Side chains at the interface of a minibinder for holo-[acyl-carrier-protein] synthase

Our starting design is a 69-residue minibinder that lays two helices across the strands of its target, holo-[acyl-carrier-protein] synthase from Janibacter. Every structure and outcome here is computed rather than measured.

The target sequence: MSEPMGIIGLGTDIVDVARLTRLIERGGPRFLERWFRASELEIRPGGSEALHVAALLATKEATVKALRVSANGPVPWRDIEVTLQPGLSLHGRLRALAAERGACAFRVSMAQTPDHAMATVVALSKADQARL

The starting binder: DEELINRAISLVFENVKEEKIKDKEFIILDVFKAVTVALEANNGAPLTEKELKKILKRAKKAVKKFLKS

Folding the sequences together gives this model.
Amino acid sequence: MSEPMGIIGLGTDIVDVARLTRLIERGGPRFLERWFRASELEIRPGGSEALHVAALLATKEATVKALRVSANGPVPWRDIEVTLQPGLSLHGRLRALAAERGACAFRVSMAQTPDHAMATVVALSKADQARL
Amino acid sequence: DEELINRAISLVFENVKEEKIKDKEFIILDVFKAVTVALEANNGAPLTEKELKKILKRAKKAVKKFLKS
């Protein structure tokens, strides 16, 4: 039997691929480095860079929503590391924030078309913590 | 589970409105995926094929109603 978990956060996001493509073109490598680790930018064979980056971005945005990170300050985007299964790992200040809120695990779902990417992130706690 | 499903659907529809998405098939996929991951996380186990079919049907119904409003 799996250990019971409680949902303490849920976030979703949609990224417009054409808009993202324009941001990458204008911002160049500096834009990508601000948001992504080099390991995150490795493209699967046959994949589209724009769709790949859009999926990563949607996941990072959904994570911010699931954790209710404040909108009034800079978000350390590189501290949300998205993996290919899909999943995520938190680092630095966001890891500390997640721990404060009792988040011990995350589930990630992704979908995309040529025009849009979406992600959903669920933040989970152990069942013995307060549910909200 | 109804509260969780409705919350996932509502979040998707908020994004659809904000981004002005008109692709019905994408919206259905978005709802289906969001609801599925939320329920699987809540249950601690994958949904069965029968359960997934029910969620897809519900996603189609919710999106149809949303686009008519």

On the binder's first helix, L4, R7, L11 and N15 run along the target from I7 to I14. Binder I21, in a loop, and F26, on the second helix, both meet target I14 and H116. Farther along, binder A34, V37 and A41 cover the surface around target T120, V122 and L124.

Is the predicted effect on affinity of changing the binder's R to G at position 7 and F to I at position 26 positive, negative, or null?

Result: Strongly negative. Binder R7 rests on target L10, and F26 on target I14, H116 and M118; without them, the candidate has no reliable placement. Losing the aromatic ring or loosening the helix with glycine could each be responsible.

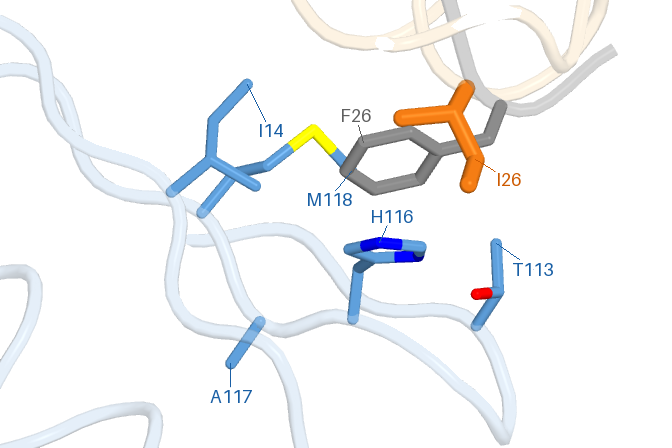
F to I at position 26 near target I14, H116 and M118, with the old side chain gray, the new one orange and target residues blue. In every panel, a dashed line is a polar contact in that particular model; the discussion ignores those that don't recur across predictions.

If we adopt L to Y at position 4 and A to S at position 41, are they worth keeping?

Result: No, predicted binding declines sharply, and how the binder sits becomes uncertain. Binder L4 ordinarily touches target I7, and A41 meets target R107, V122 and L124. Both changes bring hydroxyl groups to largely greasy surfaces, a plausible cost.

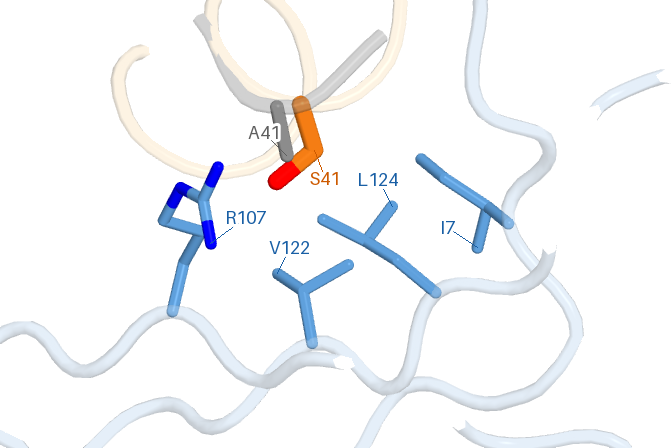
A to S at position 41, overlaid on the earlier pose beside target I7, R107, V122 and L124.

How would you rate V to T at position 37 with A to L at position 41: helps, hurts, or neutral?

Result: Hurts badly in the prediction, which yields no convincing complex. Threonine adds polarity where binder V37 lies on target R107, S109, T120 and V122, while leucine may crowd the space at binder position 41. We cannot separate the two.

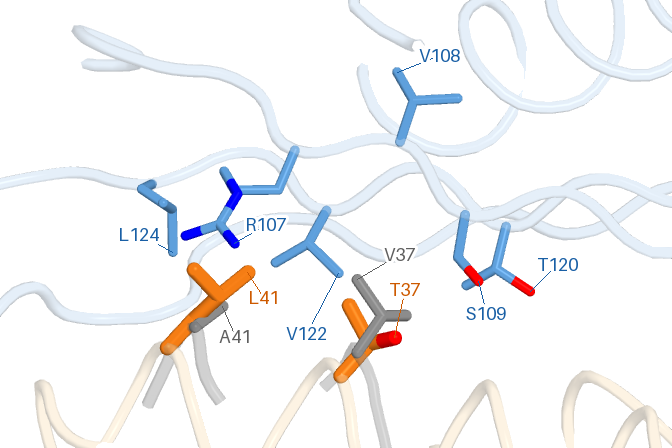
V to T at position 37 and A to L at position 41, with target R107, S109, T120, V122 and L124.

Is the effect of F to V at position 26, alone, positive, negative, or null?

Result: Strongly negative for predicted affinity, with no dependable binding arrangement. A short, branched valine probably cannot span target I14, H116 and M118 as the phenylalanine ring does.

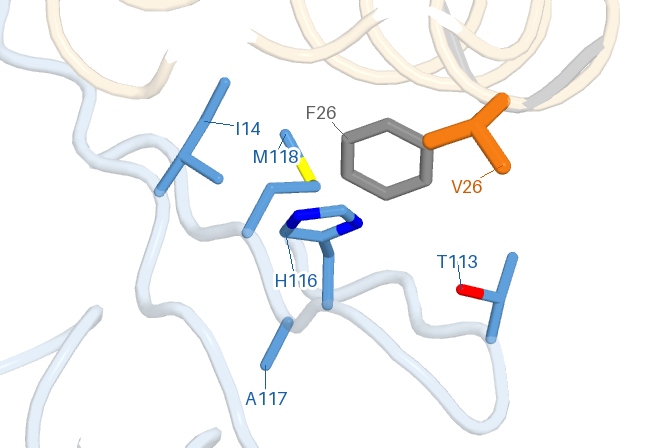
F to V at position 26, overlaid on the earlier pose beside target I14, H116 and M118.

Would N to D at position 15 be worth keeping?

Result: Yes, predicted binding improves. The asparagine hydrogen-bonds to target T12, its backbone, and K65. Aspartate keeps a bond to T12, bonds to the backbone of target D13 and forms a salt bridge with K65, still touching target I14. That charge pairing seems to outweigh the nearby negative charge of D13. We carry this change forward.

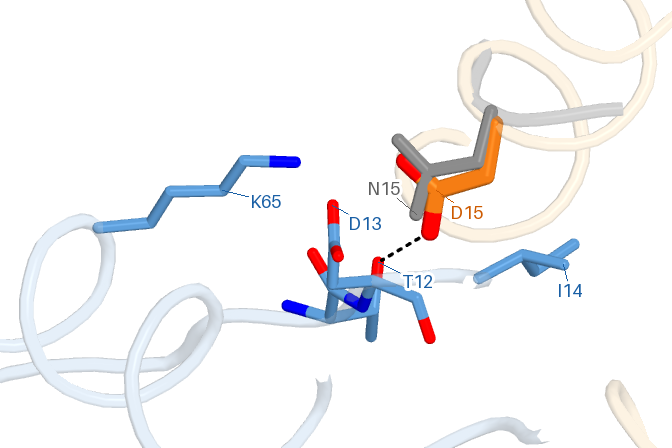
N to D at position 15, with target T12, D13, I14 and K65.

Does V to F at position 16, together with I to H at position 21, help, hurt, or stay neutral?

Result: It hurts predicted binding greatly, leaving the binder's position unresolved. Binder V16 only grazes target I14, whereas I21 sits against target I14 and H116. A bulky ring may not fit at the former, or a polar one may serve poorly at the latter.

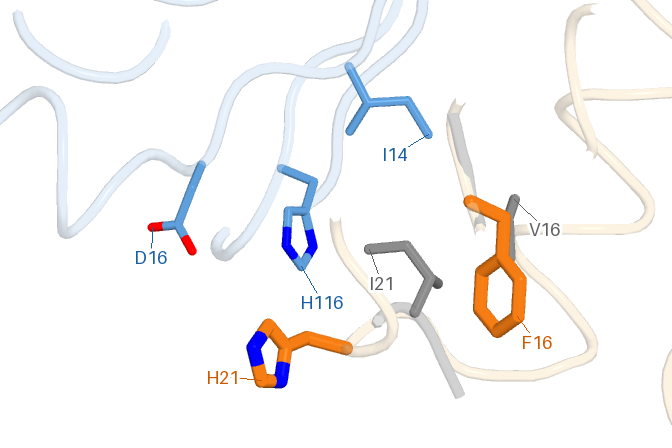
V to F at position 16 and I to H at position 21, overlaid on the earlier pose beside target I14, D16 and H116.

Take I to T at position 9 and A to R at position 45. Is their effect positive, negative, or null?

Result: Positive for predicted affinity. Neither position, one in the first helix and one in a loop, holds a consistent contact with the target before or after, so contacts do not explain the gain. Both changes join D15 in the best design so far.

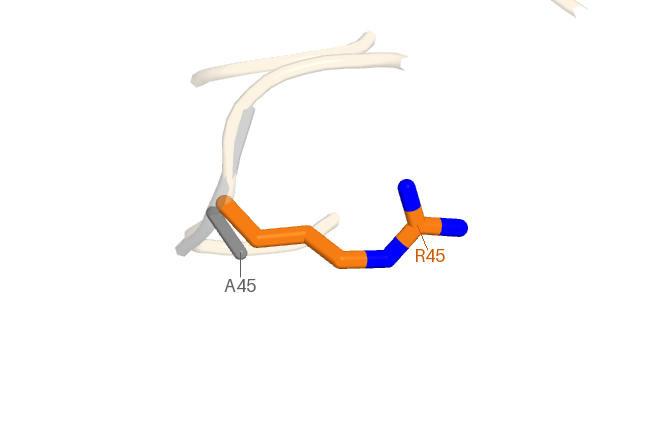
A to R at position 45, with no target residue near enough to be drawn.

If we adopt E to N at position 19, is it worth keeping?

Result: Not especially; predicted binding barely changes. Binder E19, paired with target R19 in the starting model, now lies on target I14 near the negative D16. Asparagine keeps the I14 contact and removes the like charge, which suggests that repulsion costs little. E19 stays.

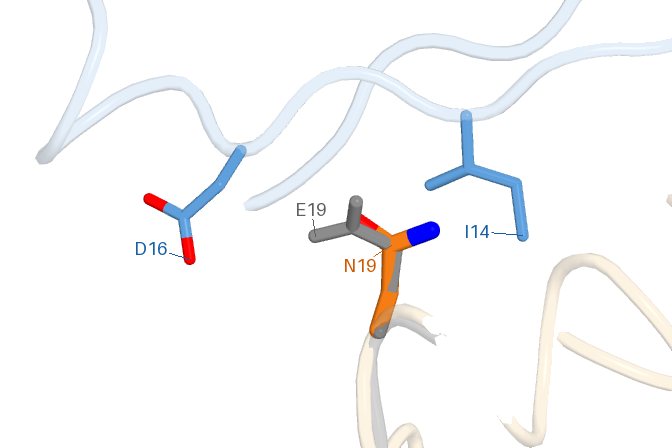
E to N at position 19, with target I14 and D16.

Rate L to F at position 11 with F to L at position 26: helps, hurts, or neutral?

Result: Hurts modelled binding severely. Binder position 11 keeps target L10 but loses its packing and backbone hydrogen bond with T12. Position 26 keeps target H116 but gives up I14, T113 and M118. Binder D15, E19 and I21 also shed contacts, so the disturbance appears to spread.

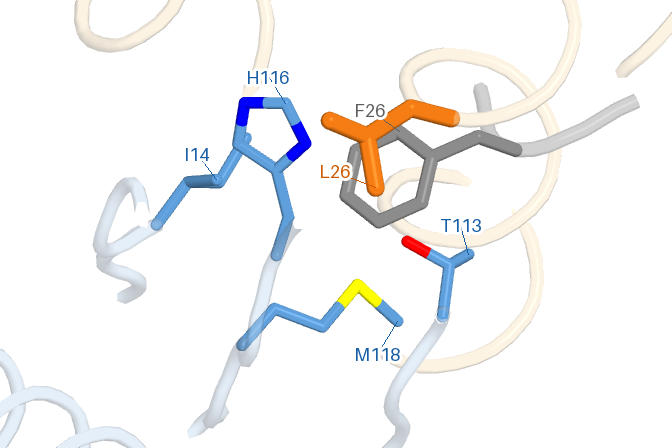
F to L at position 26, with target I14, T113, H116 and M118.

What effect do you expect from D to E at position 15 with L to I at position 29: positive, negative, or null?

Result: Strongly negative for computed affinity. The longer glutamate keeps the salt bridge to target K65 but loses the hydrogen bonds to target T12 and D13, and binder L11 loses its backbone bond to T12. Binder L29 lies on target A111 and M118, whereas isoleucine merely brushes A111. Keeping the charge is apparently insufficient, though either change may contribute.

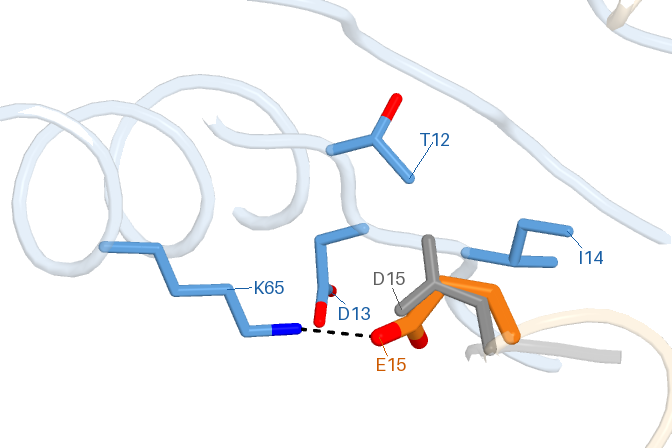
D to E at position 15, with target T12, D13, I14 and K65.

Would you keep D to Y at position 15?

Result: No, predicted binding falls steeply, and no trustworthy placement emerges. Tyrosine cannot make the salt bridge to target K65, and is probably too large for aspartate's hydrogen-bonding site beside target T12 and D13.

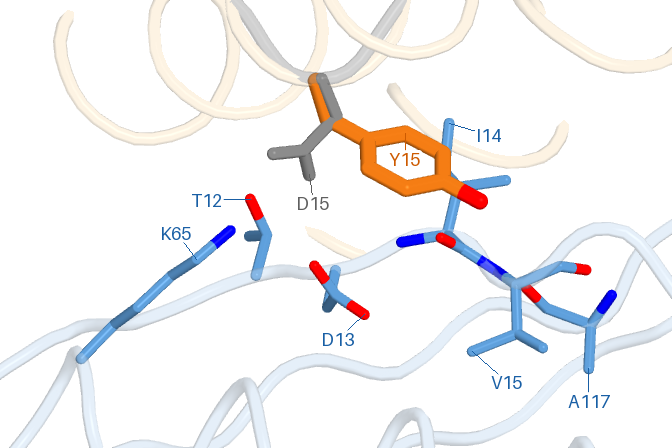
D to Y at position 15, overlaid on the earlier pose beside target T12, D13, I14 and K65.

Does L to E at position 29 help, hurt, or stay neutral?

Result: Neutral in the prediction. Glutamate keeps target A111 but lets go of M118. Binder F26 shifts from target I14 and M118 toward A111 and Q112, binder K33 gains a hydrogen bond to the backbone of target M110, and binder A41 loses target R107. Gains and losses seem to cancel, and L29 stays.

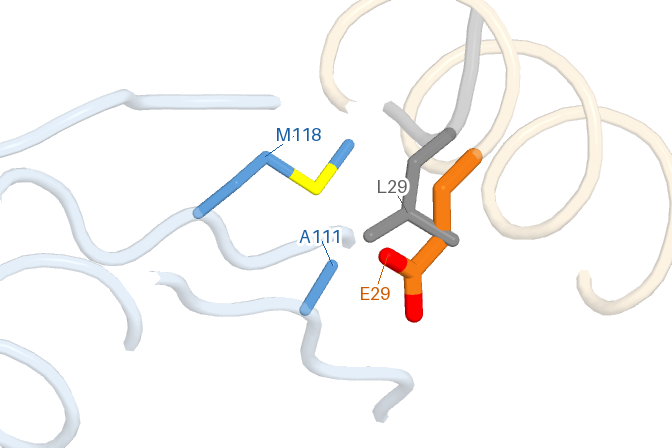
L to E at position 29, with target A111 and M118.

Now pair F to L at position 13 with L to E at position 29. Is the effect positive, negative, or null?

Result: Essentially null for predicted affinity. Binder position 13 has no lasting target contact with either side chain, and binder E29, F26 and K33 rearrange as in the previous candidate. Neither change is kept.

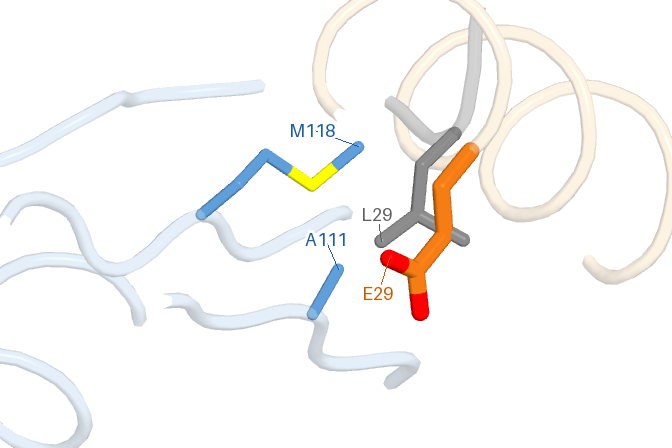
L to E at position 29 in this paired candidate, with target A111 and M118.

Are V to N at position 12 and L to M at position 29 worth adopting?

Result: No, predicted binding declines greatly, without a clear bound arrangement. Binder V12 only skims target T12, while L29 meets target A111 and M118. Since position 29 tolerates glutamate, we might suspect asparagine, a poor helix former, but it is not tested alone.

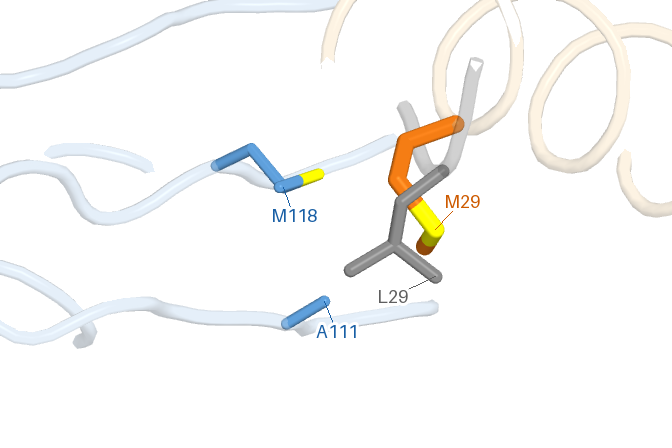
L to M at position 29, overlaid on the earlier pose beside target A111 and M118.

How do you rate A to K at position 34: helps, hurts, or neutral?

Result: Hurts predicted binding heavily, and the binder finds no settled position. The small alanine sits directly against target T120, where there is probably no room for a long, charged lysine.

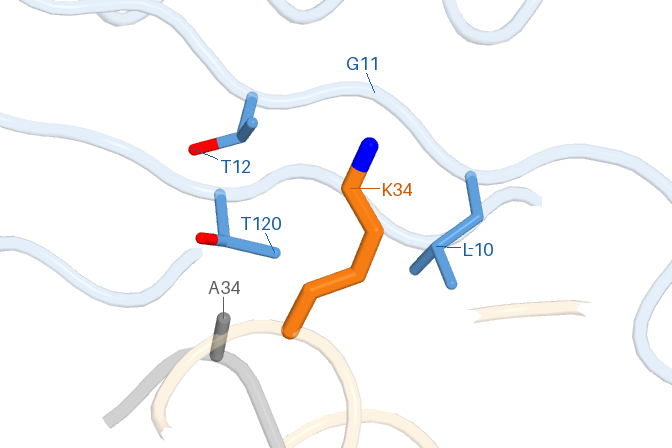
A to K at position 34, with target L10, G11, T12 and T120.

Is the effect of R to K at position 7 with A to I at position 41 positive, negative, or null?

Result: Strongly negative for modelled affinity. Binder position 7 now scarcely reaches target L10 with either residue. Isoleucine retains alanine's contacts with target R107, V122 and L124 and adds I7, but binder V37 loses target R107. Extra bulk may prop the helix away, although we cannot rule out the lysine.

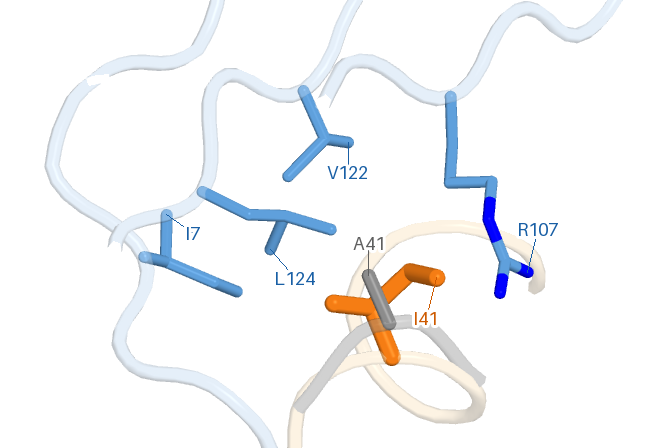
A to I at position 41, with target I7, R107, V122 and L124.

Would V to I at position 37 be worth keeping?

Result: Not especially; predicted binding hardly moves. Isoleucine keeps target R107, S109 and T120 and reaches V122, while binder A41 loses target R107. The extra carbon appears to fit without benefit, and V37 stays.

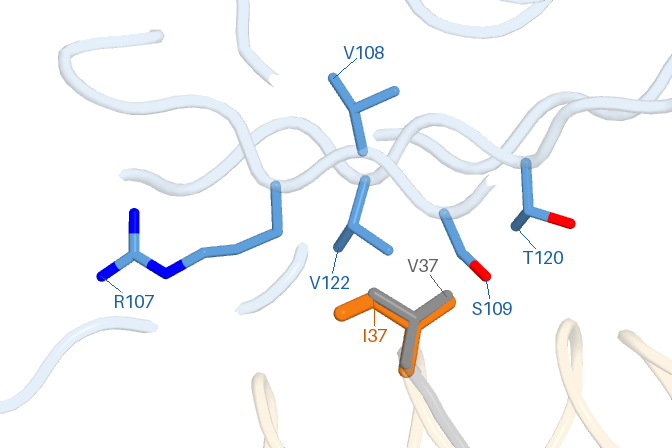
V to I at position 37, with target R107, S109, T120 and V122.

Rate L to V at position 11 with E to R at position 19: helps, hurts, or neutral?

Result: Hurts predicted binding. Arginine trades packing on target I14 for a hydrogen bond to its backbone and a salt bridge with target D13. However, valine loses target L10 and the backbone bond to T12, and binder D15 no longer rests against target D13. The losses plausibly outweigh the new bonds, and neither change is kept.

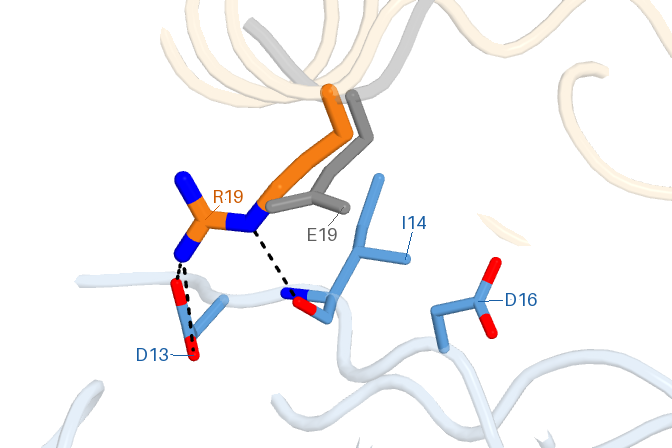
E to R at position 19, with target D13, I14 and D16.

The best design overall carries I to T at position 9, N to D at position 15 and A to R at position 45. It is predicted to bind far better than the start, with a confidently modelled interface.

Its sequence: DEELINRATSLVFEDVKEEKIKDKEFIILDVFKAVTVALEANNGRPLTEKELKKILKRAKKAVKKFLKS

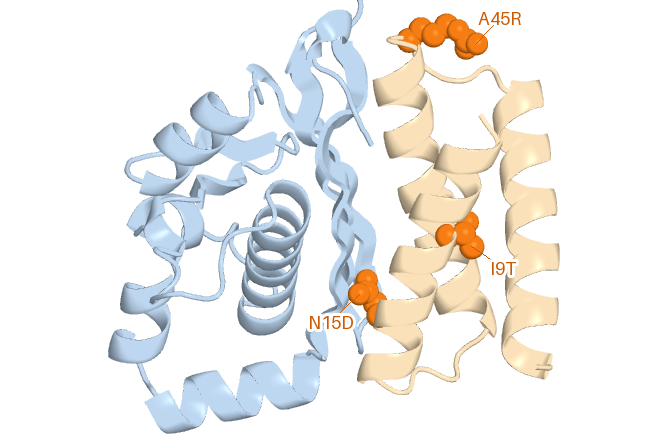
The whole final complex, with the target pale blue, the binder pale orange and the side chains that differ from the start as orange spheres.

So what does this target want from a binder? The predictions favor aspartate at position 15, a short acid that pairs with target K65 while hydrogen-bonding to target T12 and D13. They favor phenylalanine at position 26, spread over target I14, T113, H116 and M118, a small alanine at 34 against target T120, and valine or isoleucine at 37. With less certainty, since the evidence comes from paired changes, they favor leucine at 11, isoleucine at 21 and alanine at 41. Threonine at 9 and arginine at 45 are favored together, for reasons the contacts do not reveal.

Binder positions 19 and 29 tolerate some polar replacements without predicted gain. The predictions argue against smaller aliphatic side chains at 26 and bulk at 15 or 34, and probably against bulk or polarity at 41. On this surface, a new contact seems to count for little when it disturbs the fit of its neighbors.